The target was a transcription regulator from Microbacterium, annotated as a BetR N-terminal domain-containing protein, and the sequence used may cover just one domain of it.

Target sequence: MQTEAYGFHMNTTIEVATRIKAAIETAERTPTWVGRKAAIALTTLNRKLDGGADFTVGEVHRIAVALRVPTASLLPDDFFEQAVA

Starting nanobody (VHH): QVQLQESGGGLVQAGGSLRLSCAASGTSISGYNMGWYRQAPGKERELVASISWADTTNYADSVKGRFTISRDNAKNTVYLQMNSLKPEDTAVYYCAVDLGDIARFSDAPDYWGQGTQVTVSS

Computed backbone of the complex, before any changes:
């Protein structure tokens, strides 16, 4: 039910959550499994997957390790654009 | 411990519609696979519709195009909208939840509701 045009700040939270949900689904797993493997309480994980808060850098990394994907694949592309000087 | 409570069953004429609800308690359904089964007298229980934690849906061939499964995580509730009902849809309908690790709905769900009767008269 995304219905809004993205703003830069809000889009980062939603984009990370969207990428993580897609990665879990591609692995044919559930948030229950990911929460156990990444040591994230399921209630916290579900809230963050719904866009209710940002994942921490540590959480993104642990999820990537659990799913055997590059951590970078769970971050928006603009994290890797040339930085403003 | 998860509890599932179905509602919305009843008697309806062929061609009619019903909407079943399944309210969950004891856990959030966010993140779990959910499904609806039915069992007619003298027949085995069969999966009618399932919805994954990521909202991917699947349907039995006999109900495709007529039934729609949906979920509302904020209300902790799963629905089955049943349109164009036929007498052969007459059954007890059960809500089920799968707490497993796999994104595909299990052949052996972990918790079941008590069931709600749907009777479609000709």
């Amino acid at each position: 039910m995304q219905t809004e045009a993205y703003g830069f700040h809000m889009n980062t939270t939603i984009e990370v959550a969207t990428r993580i949900k897609a990665a879990i689904e591609t692995a044919e797993r559930t948030p229950t499994w990911v929460g156990r493997k990444a040591a994230i309480a399921l209630t916290t994980l579900n809230r963050k997957l719904d866009g209710g808060a940002d994942f921490t850098v540590g959480e993104v990394h642990r999820i990537a390790v659990a799913l055997r994907v590059p951590t970078a694949s769970l971050l928006p592309d603009d994290f890797f654009e040339q930085a403003v000087a | 411990q998860v509890q599932l409570q179905e509602s919305g069953g009843g008697l309806v004429q062929a061609g009619g519609s019903l909407r079943l609800s399944c309210a969950a308690s004891g856990t959030s359904i966010s993140g779990y696979n959910m499904g609806w089964y039915r069992q007619a007298p003298g027949k085995e229980r069969e999966l009618v519709a399932s919805i994954s934690w990521a909202d991917t849906t699947n349907y039995a061939d006999s109900v495709k195009g007529r039934f729609t499964i949906s979920r509302d995580n904020a209300k902790n509730t799963v629905y089955l909208q049943m349109n164009s009902l036929k007498p052969e849809d007459t059954a007890v309908y059960y809500c089920a939840v799968d707490l497993g690790d796999i994104a595909r709905f299990s052949d052996a769900p972990d918790y079941w509701g008590q069931g709600t009767q749907v009777t479609v008269s000709s």

The site centered on a short target loop, E28, R29 and T30. Helices supplied the rest: K21, I24 and E25 before the loop, P31, T32, W33 and R36 after it, and L42, N46 and D50 farther along. Numbering runs sequentially along each chain and follows no antibody scheme.

All the structures and binding outcomes here came from computation, and none was measured. Each variant was made from the best design so far, the incumbent, and compared with it.

The first change was G100Q, in the nanobody's CDR3, where the glycine backbone hydrogen-bonded to target T30. It was predicted to be very harmful. The variant could not be placed on the target with confidence, so there were no new contacts to interpret. Glycine can adopt backbone angles that other residues find costly, and the loop may have relied on that freedom.

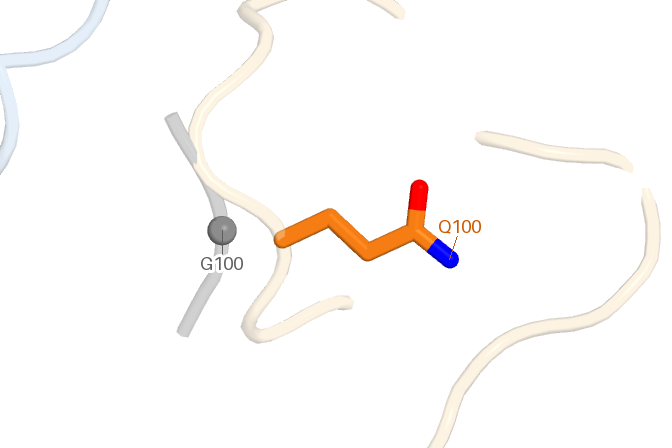
G100Q, with the old side chain in gray and the new one in orange; target residues are blue in the close-ups, though none is near enough to be drawn here. These views use one predicted model apiece and draw its polar contacts as dashes; the text follows the consensus of the predictions, so the two can differ.

A103H changed a CDR3 alanine that rested against target E28 and shared a backbone-to-backbone hydrogen bond with it. The calculation disfavored the histidine, and no reliable binding arrangement emerged. A rigid, polar ring may have been awkward to fit where the two backbones came together.

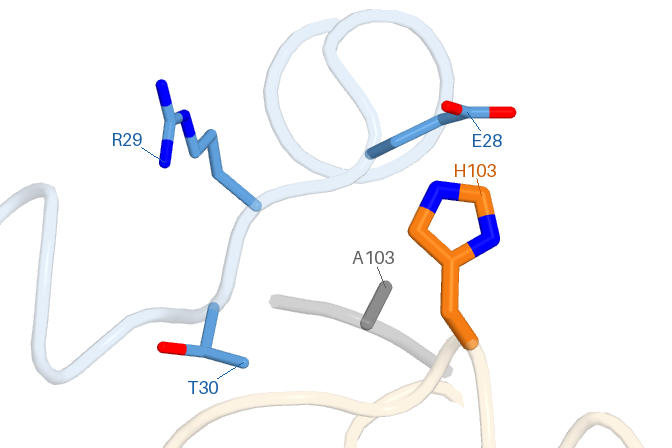
A103H overlaid on the incumbent's pose, beside target E28, R29 and T30.

In CDR2, W53Q replaced a tryptophan that lay across target K21, I24, E25, T30 and P31 and hydrogen-bonded to the backbone of R29. This was expected to reduce affinity sharply. The modelled complex became uncertain. Glutamine can still donate a hydrogen bond, so the likelier loss was the broad ring surface that had covered this patch.

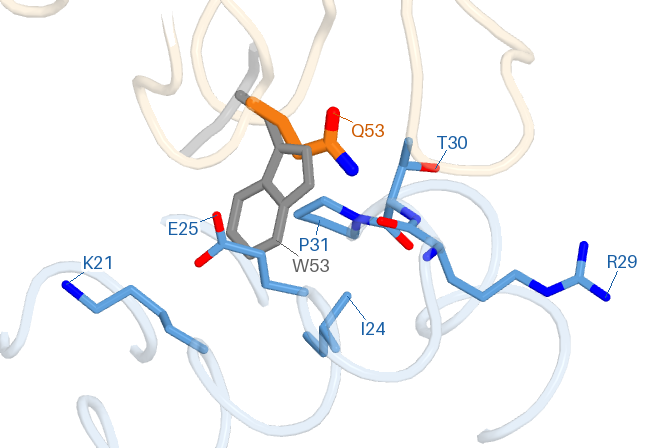
W53Q overlaid on the incumbent's pose, among target K21, I24, E25, R29, T30 and P31.

G100K put a lysine in place of the CDR3 glycine whose backbone bonded to target T30. It was predicted to diminish binding, and the nanobody's position was again unresolved. Since neutral glutamine had also fared poorly, the loss of glycine seemed a better explanation than the added charge.

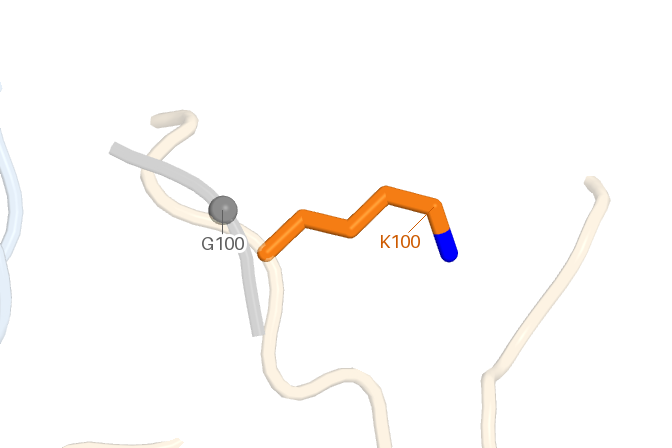
G100K, with no target residue close enough to be drawn.

W53Y exchanged one aromatic for another at the CDR2 position that covered target K21, I24, E25, T30 and P31. The change was computed to be unfavorable and yielded no trustworthy pose. Aromatic character alone was apparently insufficient: tyrosine has a smaller ring, and its hydroxyl may not have reproduced the tryptophan's bond to the target R29 backbone.

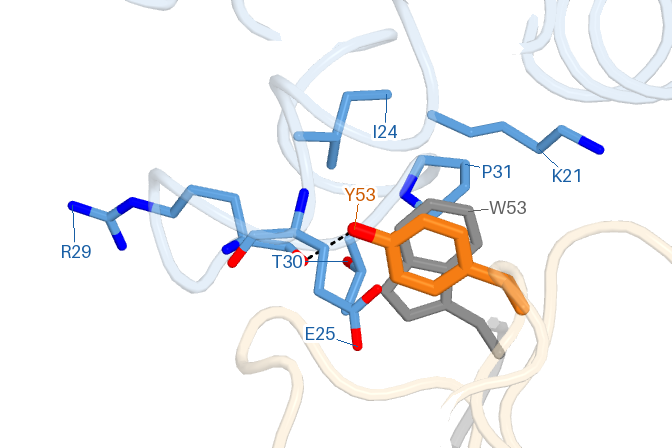
W53Y with target K21, I24, E25, R29, T30 and P31.

With W53M, a flexible hydrophobic chain replaced the same tryptophan on the target patch around I24 and P31. The calculation strongly disfavored it and could not settle on a binding mode. Taken together, the substitutions suggested that this patch needed a large, flat ring, for which tyrosine was at most a partial substitute.

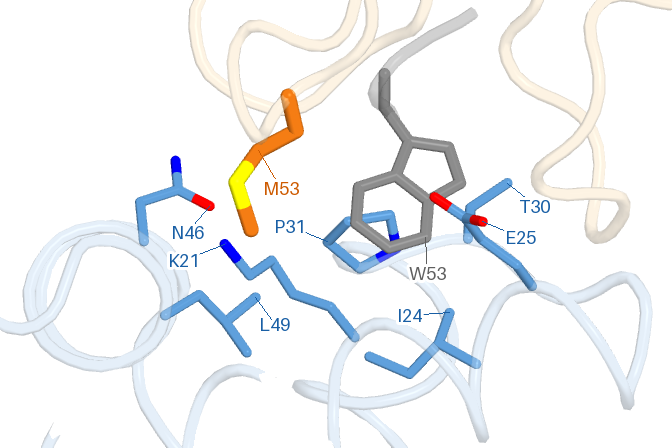
W53M with target K21, I24, E25, T30, P31, N46 and L49.

I102W enlarged a CDR3 residue that only grazed target E28, R29 and T30. It was predicted to boost binding, and this variant became the incumbent. The tryptophan now lay against target R29. Arginine offers an aliphatic stem and a flat, positively charged tip, both good partners for an indole ring, which probably explained the gain.

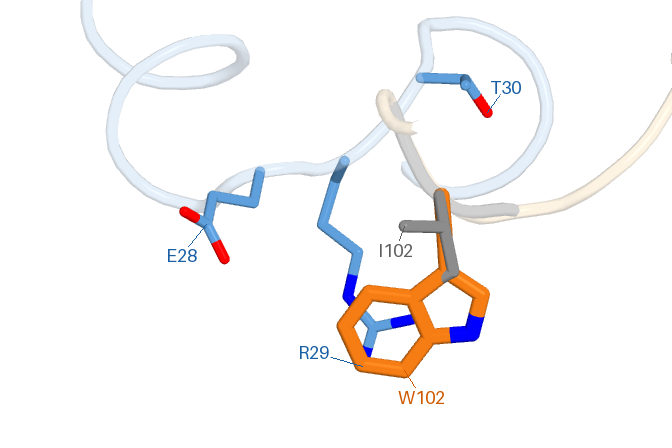
I102W next to target E28, R29 and T30.

In CDR1, Y32F removed the hydroxyl from a tyrosine that leaned on target L42. The calculation favored the change, and it was carried forward with W102. Phenylalanine touched the same leucine, so the contacts did not explain the improvement. One possibility was that a wholly nonpolar ring suited this neighbor better, having no hydroxyl to satisfy.

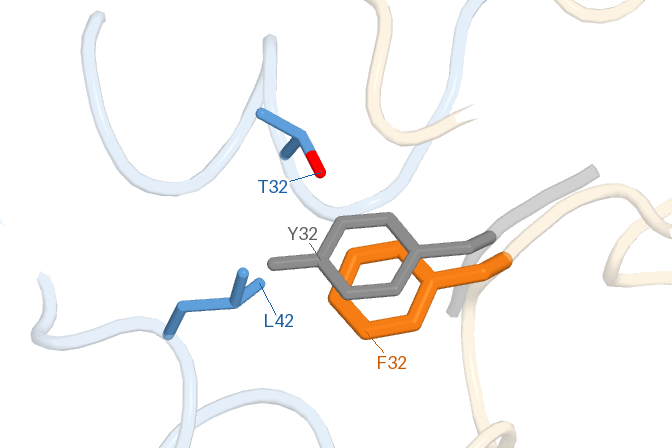
Nanobody change Y32F with target T32 and L42.

A103L lengthened the CDR3 alanine that touched target E28 and bonded to its backbone. Leucine was expected to enhance affinity, and it joined F32 and W102 in the incumbent. It preserved the interactions with E28 and also reached target E25. Glutamates have nonpolar carbons beneath their charged ends, and leucine plausibly fitted against these in a way that the histidine tried earlier could not.

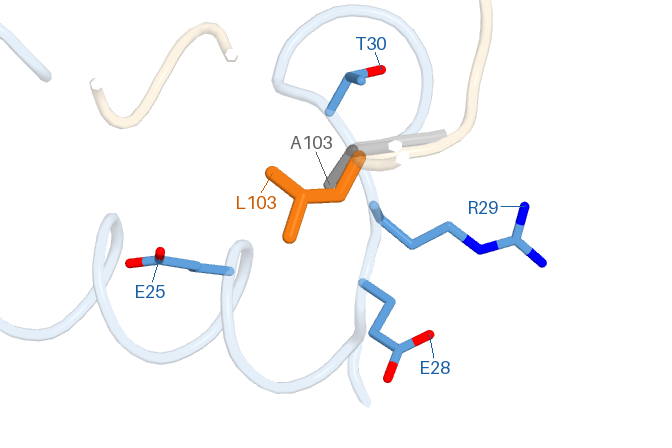
A103L with target E25, E28, R29 and T30.

W102G removed the CDR3 side chain that lay against target R29. The result was computed to be highly unfavorable, so W102 stayed. Glycine made only glancing contact with target E28, R29 and T30, and the neighboring nanobody residue L103 lost its backbone hydrogen bond to E28. The change probably cost both the ring's packing and some of the loop's stiffness.

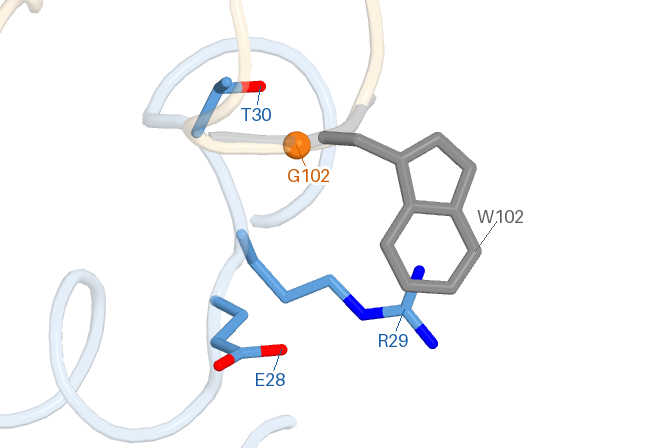
W102G beside target E28, R29 and T30.

S30Q altered a CDR1 serine that, in the incumbent, hydrogen-bonded to target D50 and, through its own backbone, to target N46. It was predicted to be harmless but no real help, and the serine was retained. Glutamine kept the backbone bond, packed against N46 and added a bond to that residue's backbone, while the link to D50 disappeared. The gains and the loss may simply have cancelled.

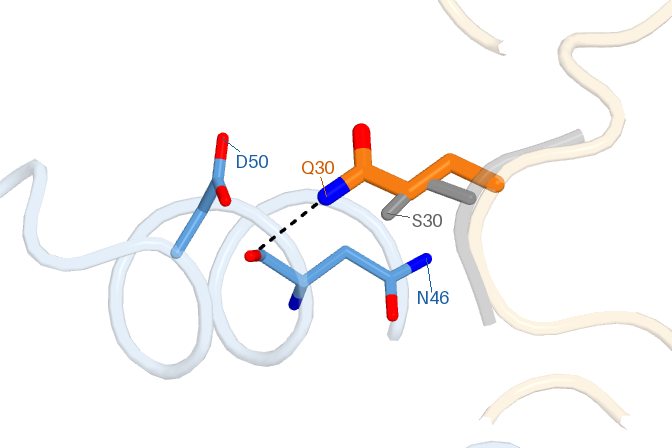
Nanobody change S30Q with target N46 and D50.

N33V, also in CDR1, replaced an asparagine that scarcely reached target T30. Valine was predicted to diminish binding greatly, and no dependable complex was obtained. So faint a contact could not account for so large an effect. The asparagine may instead have helped to shape the nanobody's own loops.

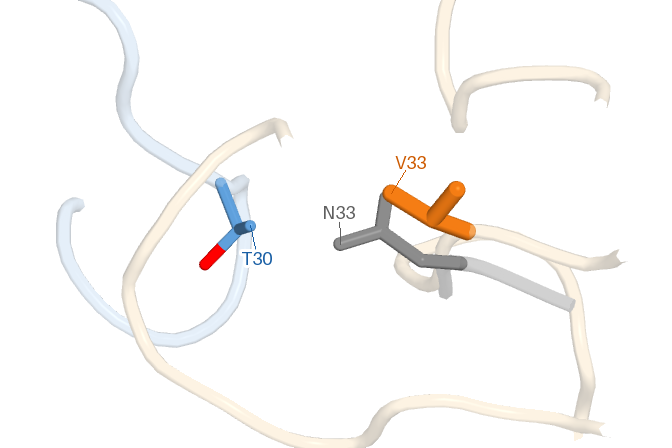
Nanobody change N33V near target T30.

N33K placed a long, charged side chain at that same position on the fringe of target T30. This too was strongly disfavored by the calculation, with the pose left in doubt. Similar results from residues as different as valine and lysine pointed to something particular to asparagine, perhaps its compact polar shape, although the contacts did not reveal what.

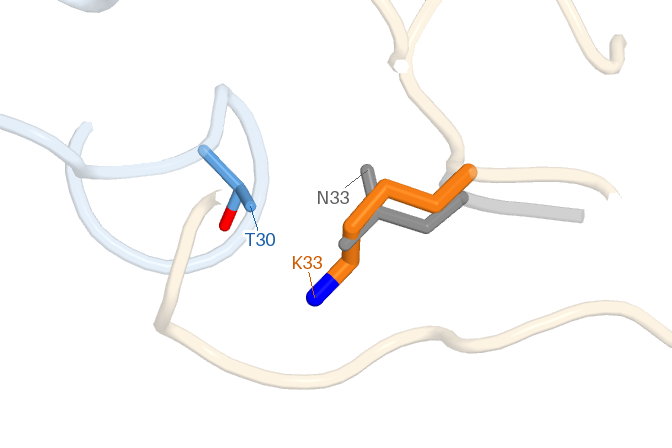
Nanobody change N33K near target T30.

F32P swapped the CDR1 ring resting on target L42 for a proline. It was expected to reduce affinity by a wide margin. Proline held no consistent contact with the target. Losing the hydrophobic packing was the most direct explanation, and proline's constrained backbone may also have distorted the loop.

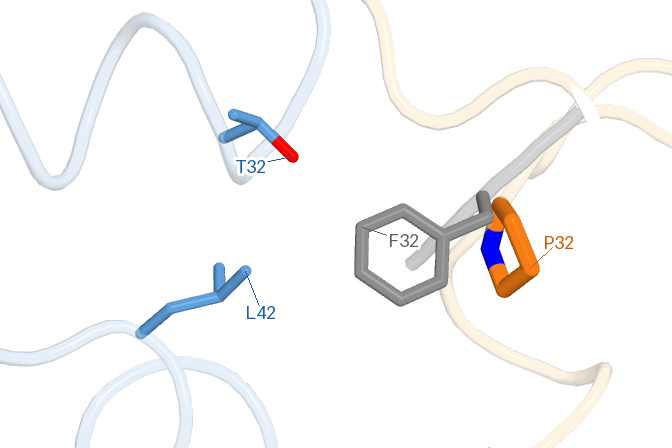
Nanobody change F32P with target T32 and L42.

G31L added a side chain to a CDR1 glycine that lightly brushed target P31 and N46. Predicted binding was essentially unchanged, and the incumbent stood. Leucine settled against target P31, L42 and N46, while nanobody S30 gained a hydrogen bond to N46 and lost the one to D50. As with S30Q, extra contact came with the loss of the D50 bond, which may have offset it.

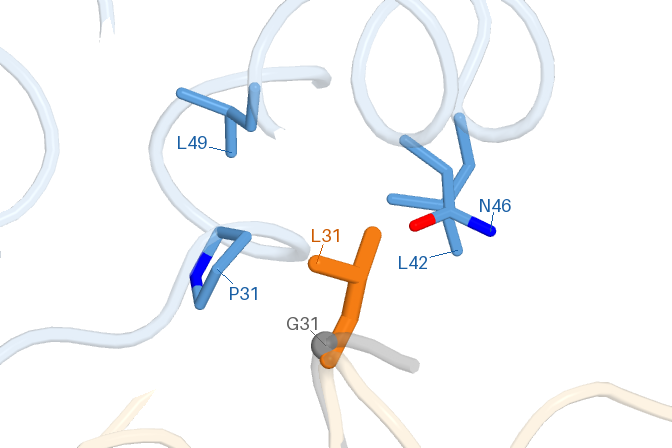
Nanobody change G31L among target P31, L42, N46 and L49.

G100S introduced a small polar side chain where the CDR3 backbone bonded to target T30. Serine was predicted to be very harmful. The hydrogen bond survived, so the contacts offered no explanation. With glutamine, lysine and serine all disfavored, the most plausible reading was that this position needed the backbone geometry of glycine or had no room for a side chain.

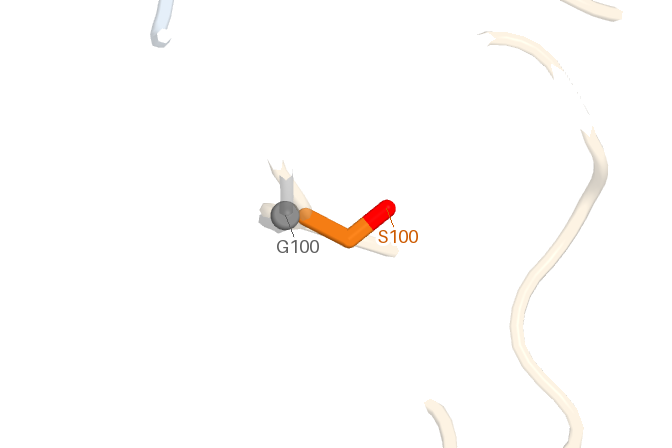
G100S, with no target residue near enough to be shown.

In CDR2, A54W put a bulky ring in place of an alanine that sat against target E25. The change was computed to be unfavorable. Tryptophan touched target K21 and A22 as well as E25, but nanobody T56 lost its hydrogen bond to E25 and nanobody L103 no longer packed there. The ring probably disturbed an arrangement in which CDR2 and CDR3 shared that glutamate.

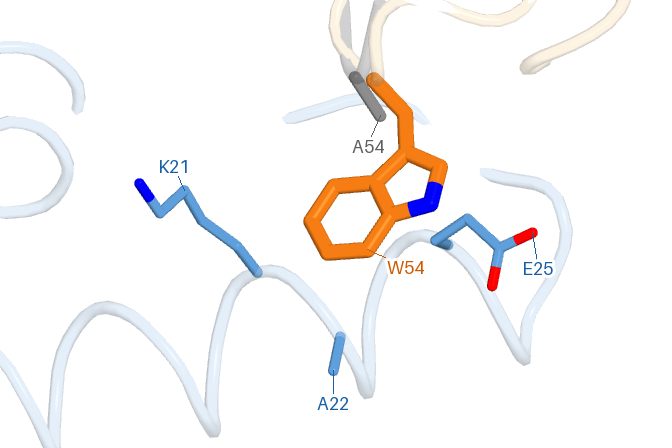
A54W with target K21, A22 and E25.

F32W enlarged the CDR1 aromatic that contacted target L42. It was predicted to diminish binding, and phenylalanine was kept. Despite its size, the tryptophan only skimmed L42, which suggested that the fused ring could not sit where the smaller one had.

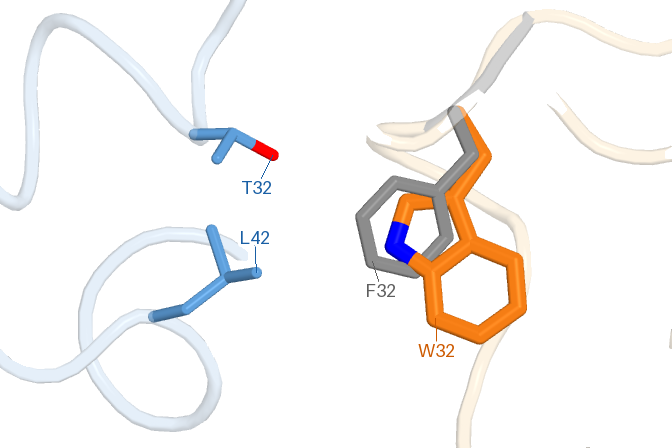
Nanobody change F32W with target T32 and L42.

The best design overall carried Y32F, I102W and A103L. It was predicted to bind far better than the starting nanobody, and its interface was modelled with confidence.

Final sequence: QVQLQESGGGLVQAGGSLRLSCAASGTSISGFNMGWYRQAPGKERELVASISWADTTNYADSVKGRFTISRDNAKNTVYLQMNSLKPEDTAVYYCAVDLGDWLRFSDAPDYWGQGTQVTVSS

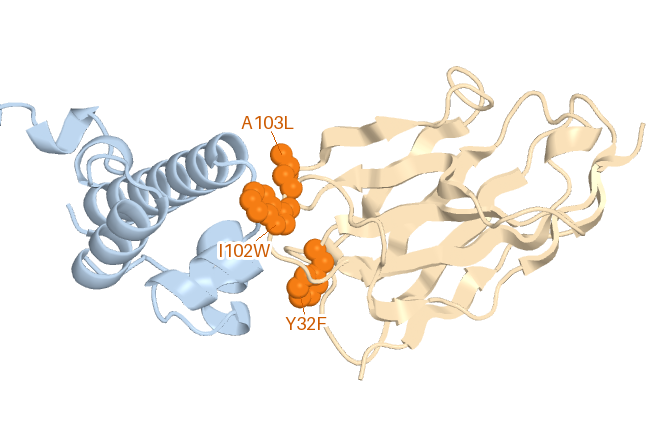
The whole final complex, with the target in pale blue, the nanobody in pale orange and the side chains changed by Y32F, I102W and A103L as orange spheres.

For this target, the predictions favored a binder that held the E28 to T30 loop through backbone hydrogen bonds and packed well-fitted hydrophobic side chains around it. In CDR3, that meant glycine at 100, tryptophan at 102 against target R29, and leucine at 103 against target E25 and E28. Nanobody D101 also bonded to the target T30 backbone, packed against W33 and formed a salt bridge with R36, although it was never varied. In CDR2, the calculation preferred tryptophan at 53 over every alternative tried, and a small alanine at 54 that left nanobody T56 bonded to target E25. In CDR1, it favored phenylalanine at 32 against target L42 and asparagine at 33, while nanobody positions 30 and 31 accepted glutamine and leucine, respectively, without benefit.

The changes to avoid, by these predictions, were giving nanobody position 100 a side chain, replacing W53 or N33, stripping the ring from 32 or 102, putting histidine at 103, and fitting tryptophan into 32 or 54. Added bulk was predicted to help where it gained packing and left the existing hydrogen bonds intact.